Client: What is the target?

Consultant: ZapA, a bacterial cell division protein, here from Tateyamaria and possibly just one domain. The site is a helical surface mixing nonpolar, aromatic and charged side chains.

Client: The target sequence is: MTVTVGTVAQNPLLEGHVQRLLQELDALPQQEKTSAALAITAGLLEYAAYEMAQSDEARQVARLILLAADMERTAEDLRGEATRADQH

The starting nanobody, numbered sequentially rather than by an antibody scheme, is: QVQLVESGGGLVQAGGSLRLSCAASGSVSGINMMGWYRQAPGKERELVAAIIVNNGSGYYADSVKGRFTISRDNAKNTVYLQMNSLKPEDTAVYYCAATELRPFKKYWGQGTQVTVSS

Predicted structure:
């Protein structure tokens, strides 16, 4: 059964892992929280694209790969801004 | 650990062609996806093309559809980007990337310069 959009709570074990992930993100330095969350999201999008590509109905694969690329780019940009600020 | 080495970049006239190669070495059996990205000076890095390793399916950014083809030689763990009908706006550093999914890891090459003169 595929459970999507706002339904992680229907899998208590998976919900628990998501909550733990959020706790670990909250523990990061403030300037790293957004870039880390976006990098994780990009990885999950690549996972989803790969799994979709294994099926006969792979119409959204390119869309998911492009979304992942956008999020990875944004995460990298935010990390670059933080590095530049530290260096002056 | 995966190492990626790009090659095939260079200077080419508009309308010309180049073929980029990305050789993967090391612990390559876990790679699920490979792709090409590019970054022009002062611009954001963008996806150009991606390939699904186990079935060879290729996916492309709209700006390169019909002109670029991604392919893979499974025996050599090498991915290619055939770039035809090159335009000055294709000028960029081109990066190869590889993704393992279990656990998630992404590897990047050092990049190869492509310059398209008008």
């Amino acid at each position: 059964m595929t459970v999507t959009v706002g339904t992680v709570a229907q899998n208590p074990l998976l919900e628990g892992h998501v909550q733990r992930l959020l706790q670990e993100l909250d523990a990061l330095p403030q300037q790293e929280k957004t870039s880390a969350a976006l990098a994780i999201t990009a990885g999950l999008l690549e996972y989803a694209a790969y799994e979709m590509a294994q099926s006969d109905e792979a119409r959204q694969v390119a869309r998911l790969i492009l979304l992942a690329a956008d999020m990875e780019r944004t995460a990298e940009d935010l990390r670059g801004e933080a590095t530049r600020a530290d260096q002056h | 650990q995966v190492q990626l080495v790009e090659s095939g970049g260079g200077l080419v006239q508009a309308g010309g062609s180049l073929r980029l190669s990305c050789a993967a070495s090391g612990s390559v059996s876990g790679i699920n996806m490979m792709g090409w990205y590019r970054q022009a000076p002062g611009k954001e890095r963008e996806l150009v093309a991606a390939i699904i390793v186990n079935n060879g399916s290729g996916y492309y950014a709209d700006s390169v559809k019909g002109r670029f083809t991604i392919s893979r030689d499974n025996a050599k763990n090498t991915v290619y980007l055939q770039m035809n009908s090159l335009k000055p706006e294709d000028t960029a550093v081109y990066y190869c990337a590889a993704t393992e999914l279990r656990p998630f890891k992404k590897y990047w090459g050092q990049g190869t310069q492509v310059t398209v003169s008008s």

How do they meet?

Consultant: The binder's CDR1 and CDR2 gather around target Y50, with CDR2 extending to A53, Q54, V61 and A62. CDR3 surrounds target E46, while the framework covers I65, L66, A69 and R73. All structures and outcomes here are computed, with no experimental test. Mutations are always in the nanobody, and each variant is compared with the working design, the best so far.

Client: What does N32S do?

Consultant: It ranks about the same, so N32 stays. Serine rests against target Y50 as asparagine does, suggesting that either small, neutral side chain suits this CDR1 position.

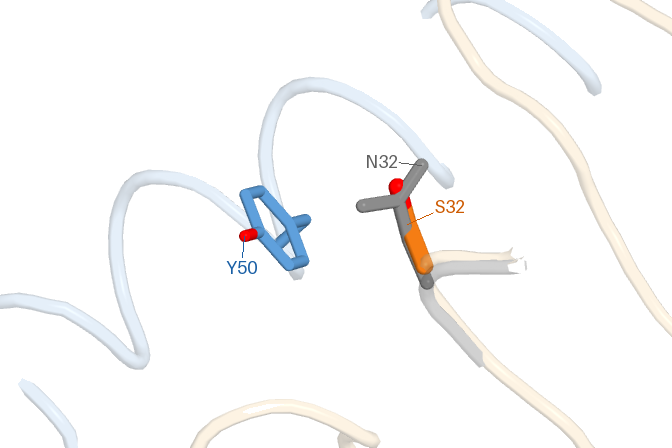
N32S beside target Y50, with the old side chain gray, the new one orange and target residues blue. Only one of the repeated predictions is pictured each time, with dashes for its possible hydrogen bonds; the text follows the consensus of the predictions, so the two can differ.

Client: And N32V+T99Y?

Consultant: It ranks far worse, and the model cannot place it reliably. Tyrosine replaces the small CDR3 threonine that hydrogen-bonds to target E46 and may crowd it, but valine could also contribute.

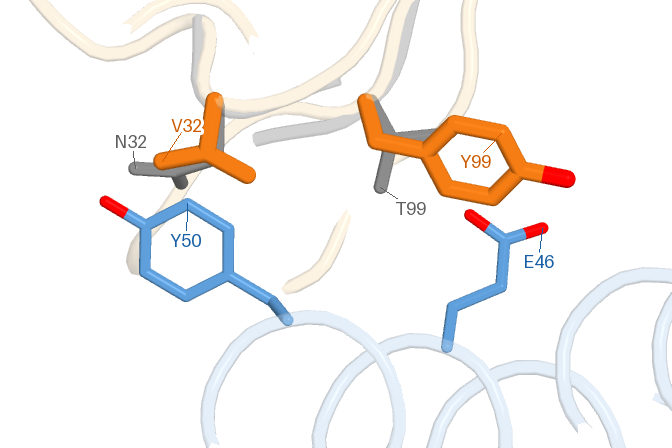
N32V+T99Y overlaid on the working design's pose, with target E46 and Y50.

Client: What about N54V+N55V+F104Q?

Consultant: That underperforms in silico. The CDR2 valines still touch the target but cannot make the asparagines' hydrogen bonds to Y50, Q54 and the A53 backbone. Q104 bonds to the target's G43 backbone but leaves E46, and binder T99 loses its E46 hydrogen bond. The blame cannot be apportioned.

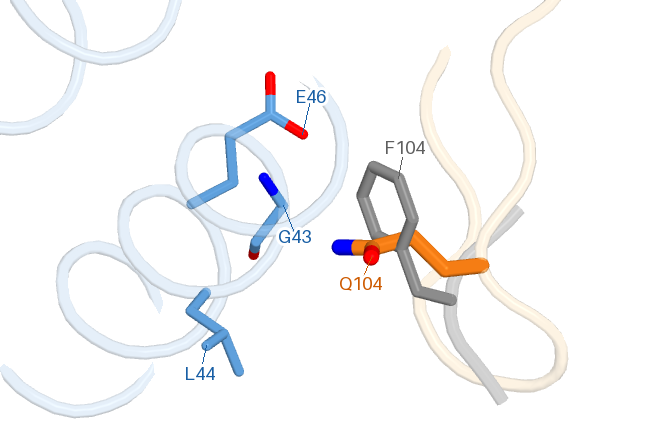
F104Q near target G43, L44 and E46.

Client: How does Y59W fare?

Consultant: It is predicted to weaken binding. Tyrosine lies across target V61 and A62, whereas tryptophan keeps only A62. The larger ring probably fits this nonpolar patch less well.

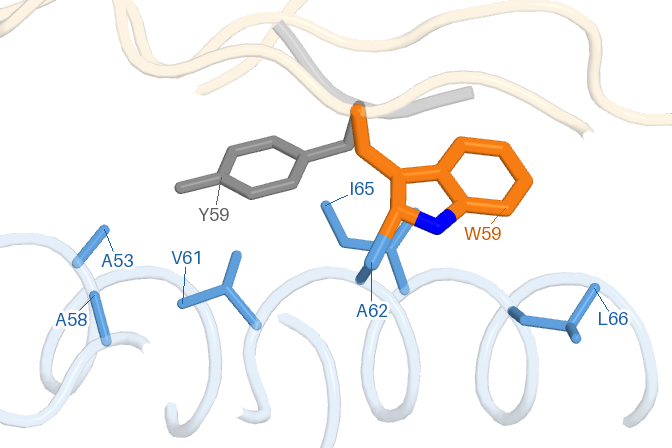
Y59W with target V61, A62 and their neighbors.

Client: And F104L+K106S?

Consultant: It comes out far behind in the prediction, with no dependable pose. CDR3 gives up both the ring against target G43 and E46 and the lysine's salt bridge to E46. Either loss could matter.

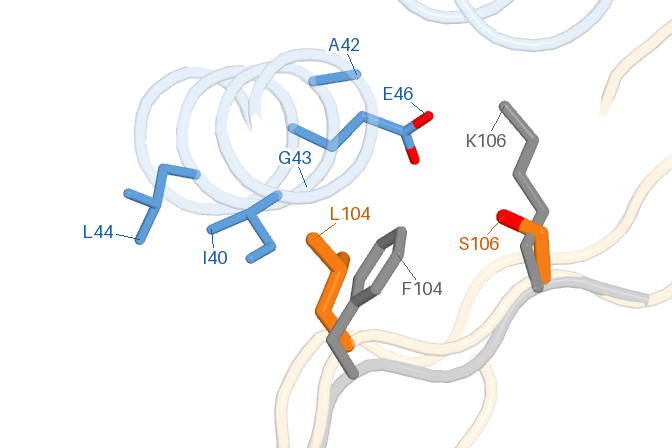
F104L+K106S overlaid on the working design's pose, near target G43 and E46.

Client: What happens with N32I+N54W+L101I?

Consultant: It is a much poorer predicted binder, and its placement is uncertain. All three original residues touch target Y50, so added bulk and branching may disrupt the fit around that ring.

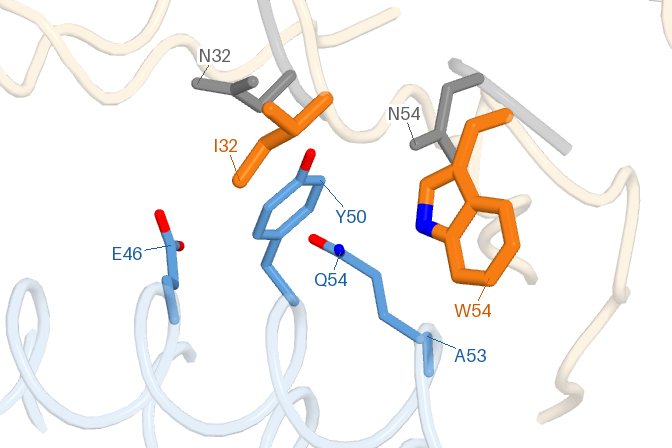
N32I and N54W with target E46, Y50, A53 and Q54.

Client: What about Y59N+L101N+F104L?

Consultant: It ranks worse. N59 keeps target V61 and A62 and adds I65, but CDR3 loses ground: N101 retains only Y47, leaving E46 and Y50, and L104 retains only G43. That thinner packing is a plausible cause.

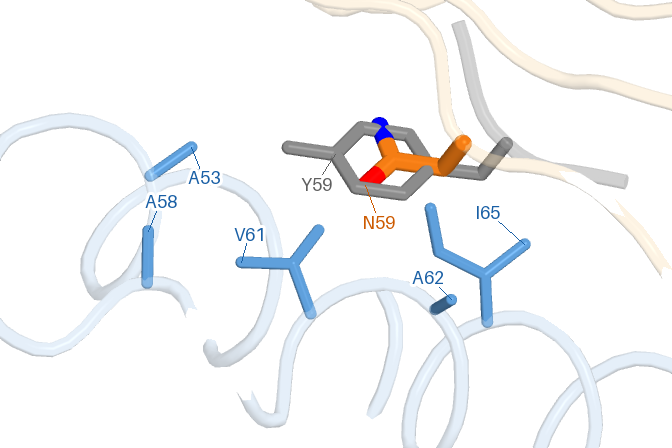
Y59N near target V61, A62 and I65.

Client: And N32R+Y59W?

Consultant: It underperforms in silico, without a pose firm enough to read contacts from. Y59W already ranks worse alone, so the effect of a long, charged arginine beside target Y50 is unclear.

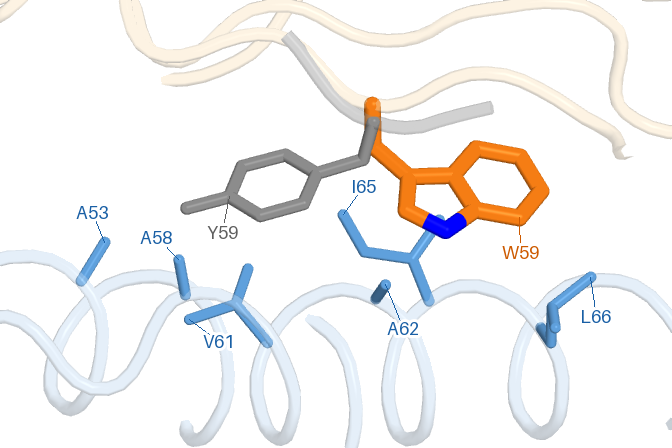
Y59W among target residues including V61, A62 and I65.

Client: What does R102Q do?

Consultant: It is predicted to strengthen binding and joins the working design. The CDR3 arginine only grazes target Y47 and E51, and glutamine makes no lasting contact. Binder M33 leaves target E46, while framework R45 gains a salt bridge to target E76. That bridge also appears in variants that do not improve, so the contacts leave the gain unexplained.

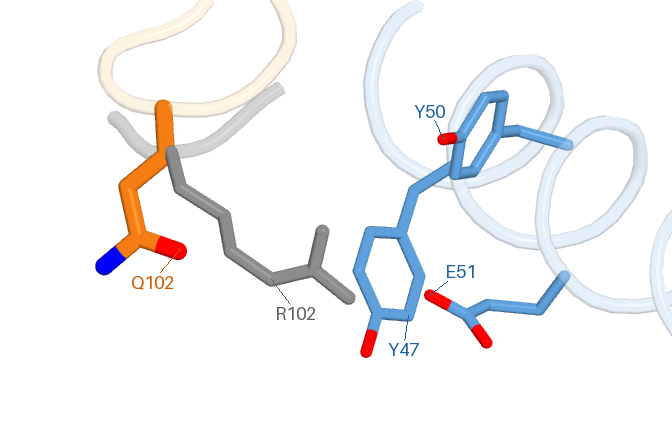
R102Q near target Y47, Y50 and E51.

Client: How about Y59Q+L101V?

Consultant: The pair comes out behind in the prediction. Glutamine adds a hydrogen bond to the target's A62 backbone but loses A58, which Y59 touches in this working design. The shorter V101 keeps target Y47 and Y50 but no longer reaches E46. The new bond apparently does not compensate.

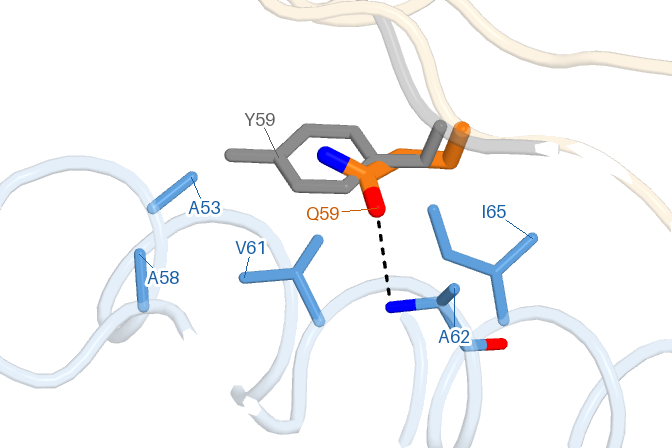
Y59Q with target A58, V61, A62 and I65.

Client: And T99P?

Consultant: It is a poorer predicted binder. Proline touches target E46 but has no hydroxyl to bond with it. Binder L101 also slips off E46 and Y50, and F104 shifts from E46 to I40, suggesting that threonine supports the loop's arrangement too.

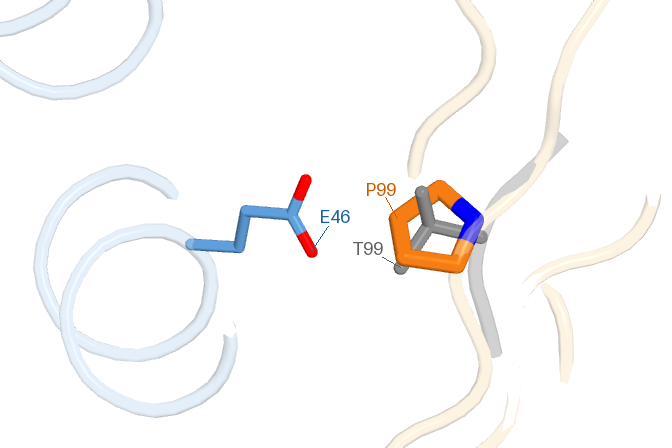
T99P beside target E46.

Client: What about N32D?

Consultant: It ranks worse, although contact with target Y50 persists. Aspartate is nearly asparagine's shape and neutral serine is tolerated, so the negative charge is the likely problem, perhaps because target E46 is nearby.

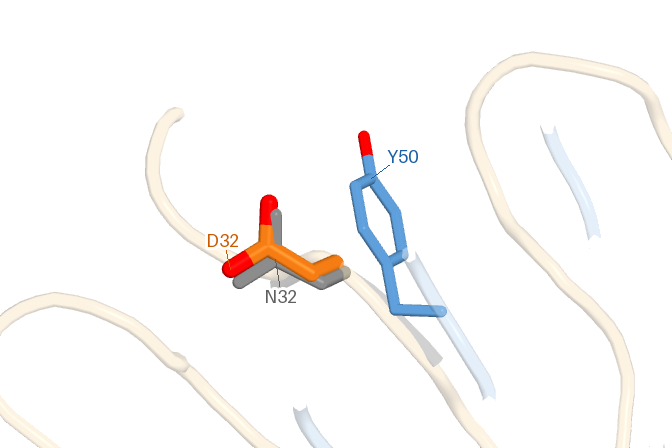
N32D beside target Y50.

Client: How does I52V+P103L fare?

Consultant: It outperforms the working design in silico, and both mutations are kept. The smaller valine in CDR2 preserves packing on target Y50 and A53. Neither proline nor leucine at 103 touches the target consistently, but neighboring F104 moves from target E46 to I40. Removing proline may let CDR3 settle differently, though neither mutation is isolated.

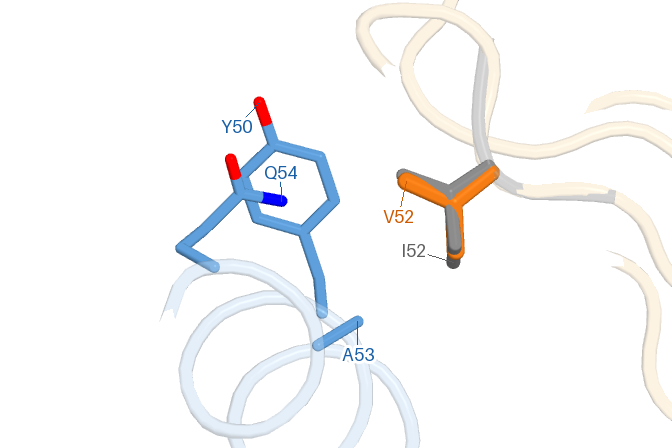
I52V near target Y50, A53 and Q54.

Client: And M33F+Y59Q?

Consultant: It is predicted to weaken binding. Phenylalanine adds target E46 and A49 to methionine's Y50 and I65, and Q59 again bonds to the A62 backbone. Binder R45, however, loses its backbone hydrogen bond to target R73. More contacts need not mean a better fit.

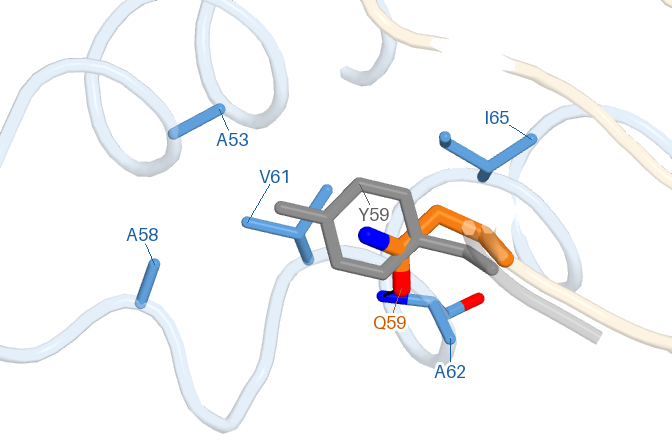
Y59Q near target V61, A62 and I65.

Client: What about M33I+N55I+E100V?

Consultant: It comes out ahead in the prediction and becomes the working design. I33 keeps target Y50 and trades I65 for E46, against which binder T99 now packs too. I55 rests on target Q54, replacing the hydrogen bond to the A53 backbone. Position 100 has no stable contact before or after, but losing its negative charge may help near target E46. The credit belongs to the set.

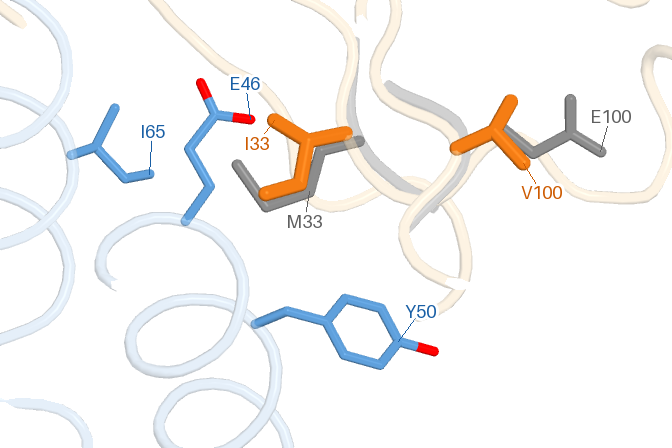
M33I and E100V with target E46, Y50 and I65.

Client: And N32F+I55L?

Consultant: It ranks far worse. F32 spreads over target E46, Y47 and Y50, and L55 adds A53 to Q54. Meanwhile binder L101 loses E46 and F104 loses I40. The new ring may be competing with CDR3 for space, though leucine's share is unknown.

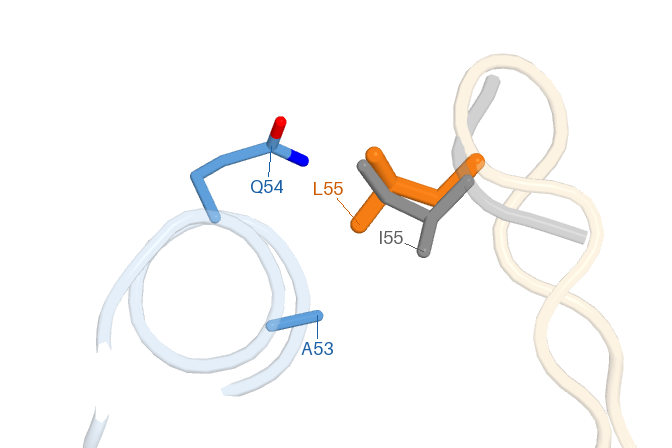
I55L beside target A53 and Q54.

Client: What does I55V do?

Consultant: The prediction is essentially unchanged, so I55 stays. Valine also packs on target Q54, suggesting that isoleucine's extra carbon adds little.

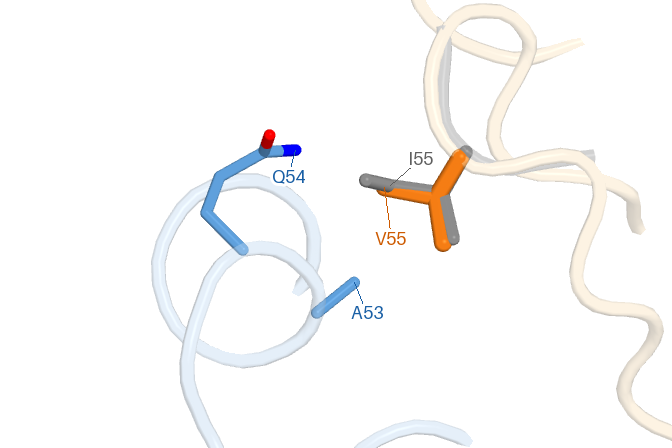
I55V beside target A53 and Q54.

Client: Which design is best overall?

Consultant: The one carrying M33I+I52V+N55I+E100V+R102Q+P103L. It ranks far better than the start, and its interface is confidently predicted.

Its sequence is: QVQLVESGGGLVQAGGSLRLSCAASGSVSGINIMGWYRQAPGKERELVAAIVVNIGSGYYADSVKGRFTISRDNAKNTVYLQMNSLKPEDTAVYYCAATVLQLFKKYWGQGTQVTVSS

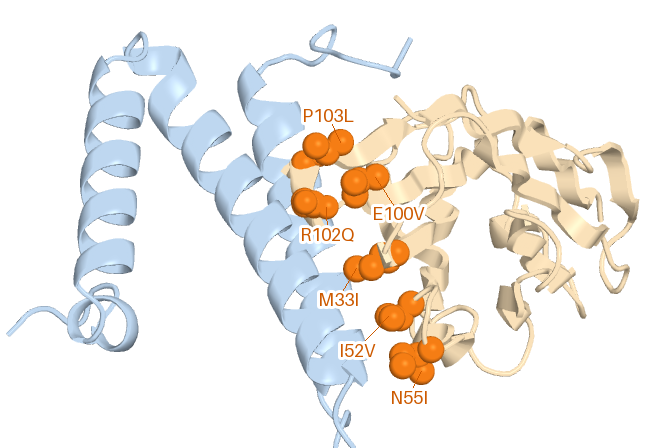
The final complex, with the target pale blue, the binder pale orange and the mutated side chains as orange spheres.

Client: So what does this target want from a binder?

Consultant: The predictions favor polar partners for target E46: a hydroxyl at binder 99 and a positive charge at 106. Around target Y50, they favor a small, neutral residue at 32, aliphatic side chains at 33, 52 and 101, and an asparagine at 54 that bonds to Y50 and Q54. Isoleucine or valine at 55 suits target Q54.

Binder F104 covers target I40, G43 and L44, and Y59 covers V61, A62 and I65. In the framework, L47 packs on target I65 and L66, while E44 and R45 pair with target R73 and E76. The framework is never varied, and changes at 54, 101, 104 and 106 come only in combinations, so those preferences are less certain.

The predictions argue against aspartate at 32, tryptophan at 59, proline at 99 and, more tentatively, extra bulk around target Y50. Every improving variant includes a change at CDR3 position 100, 102 or 103, so the predictions also favor exploring loop positions that make little or no contact themselves.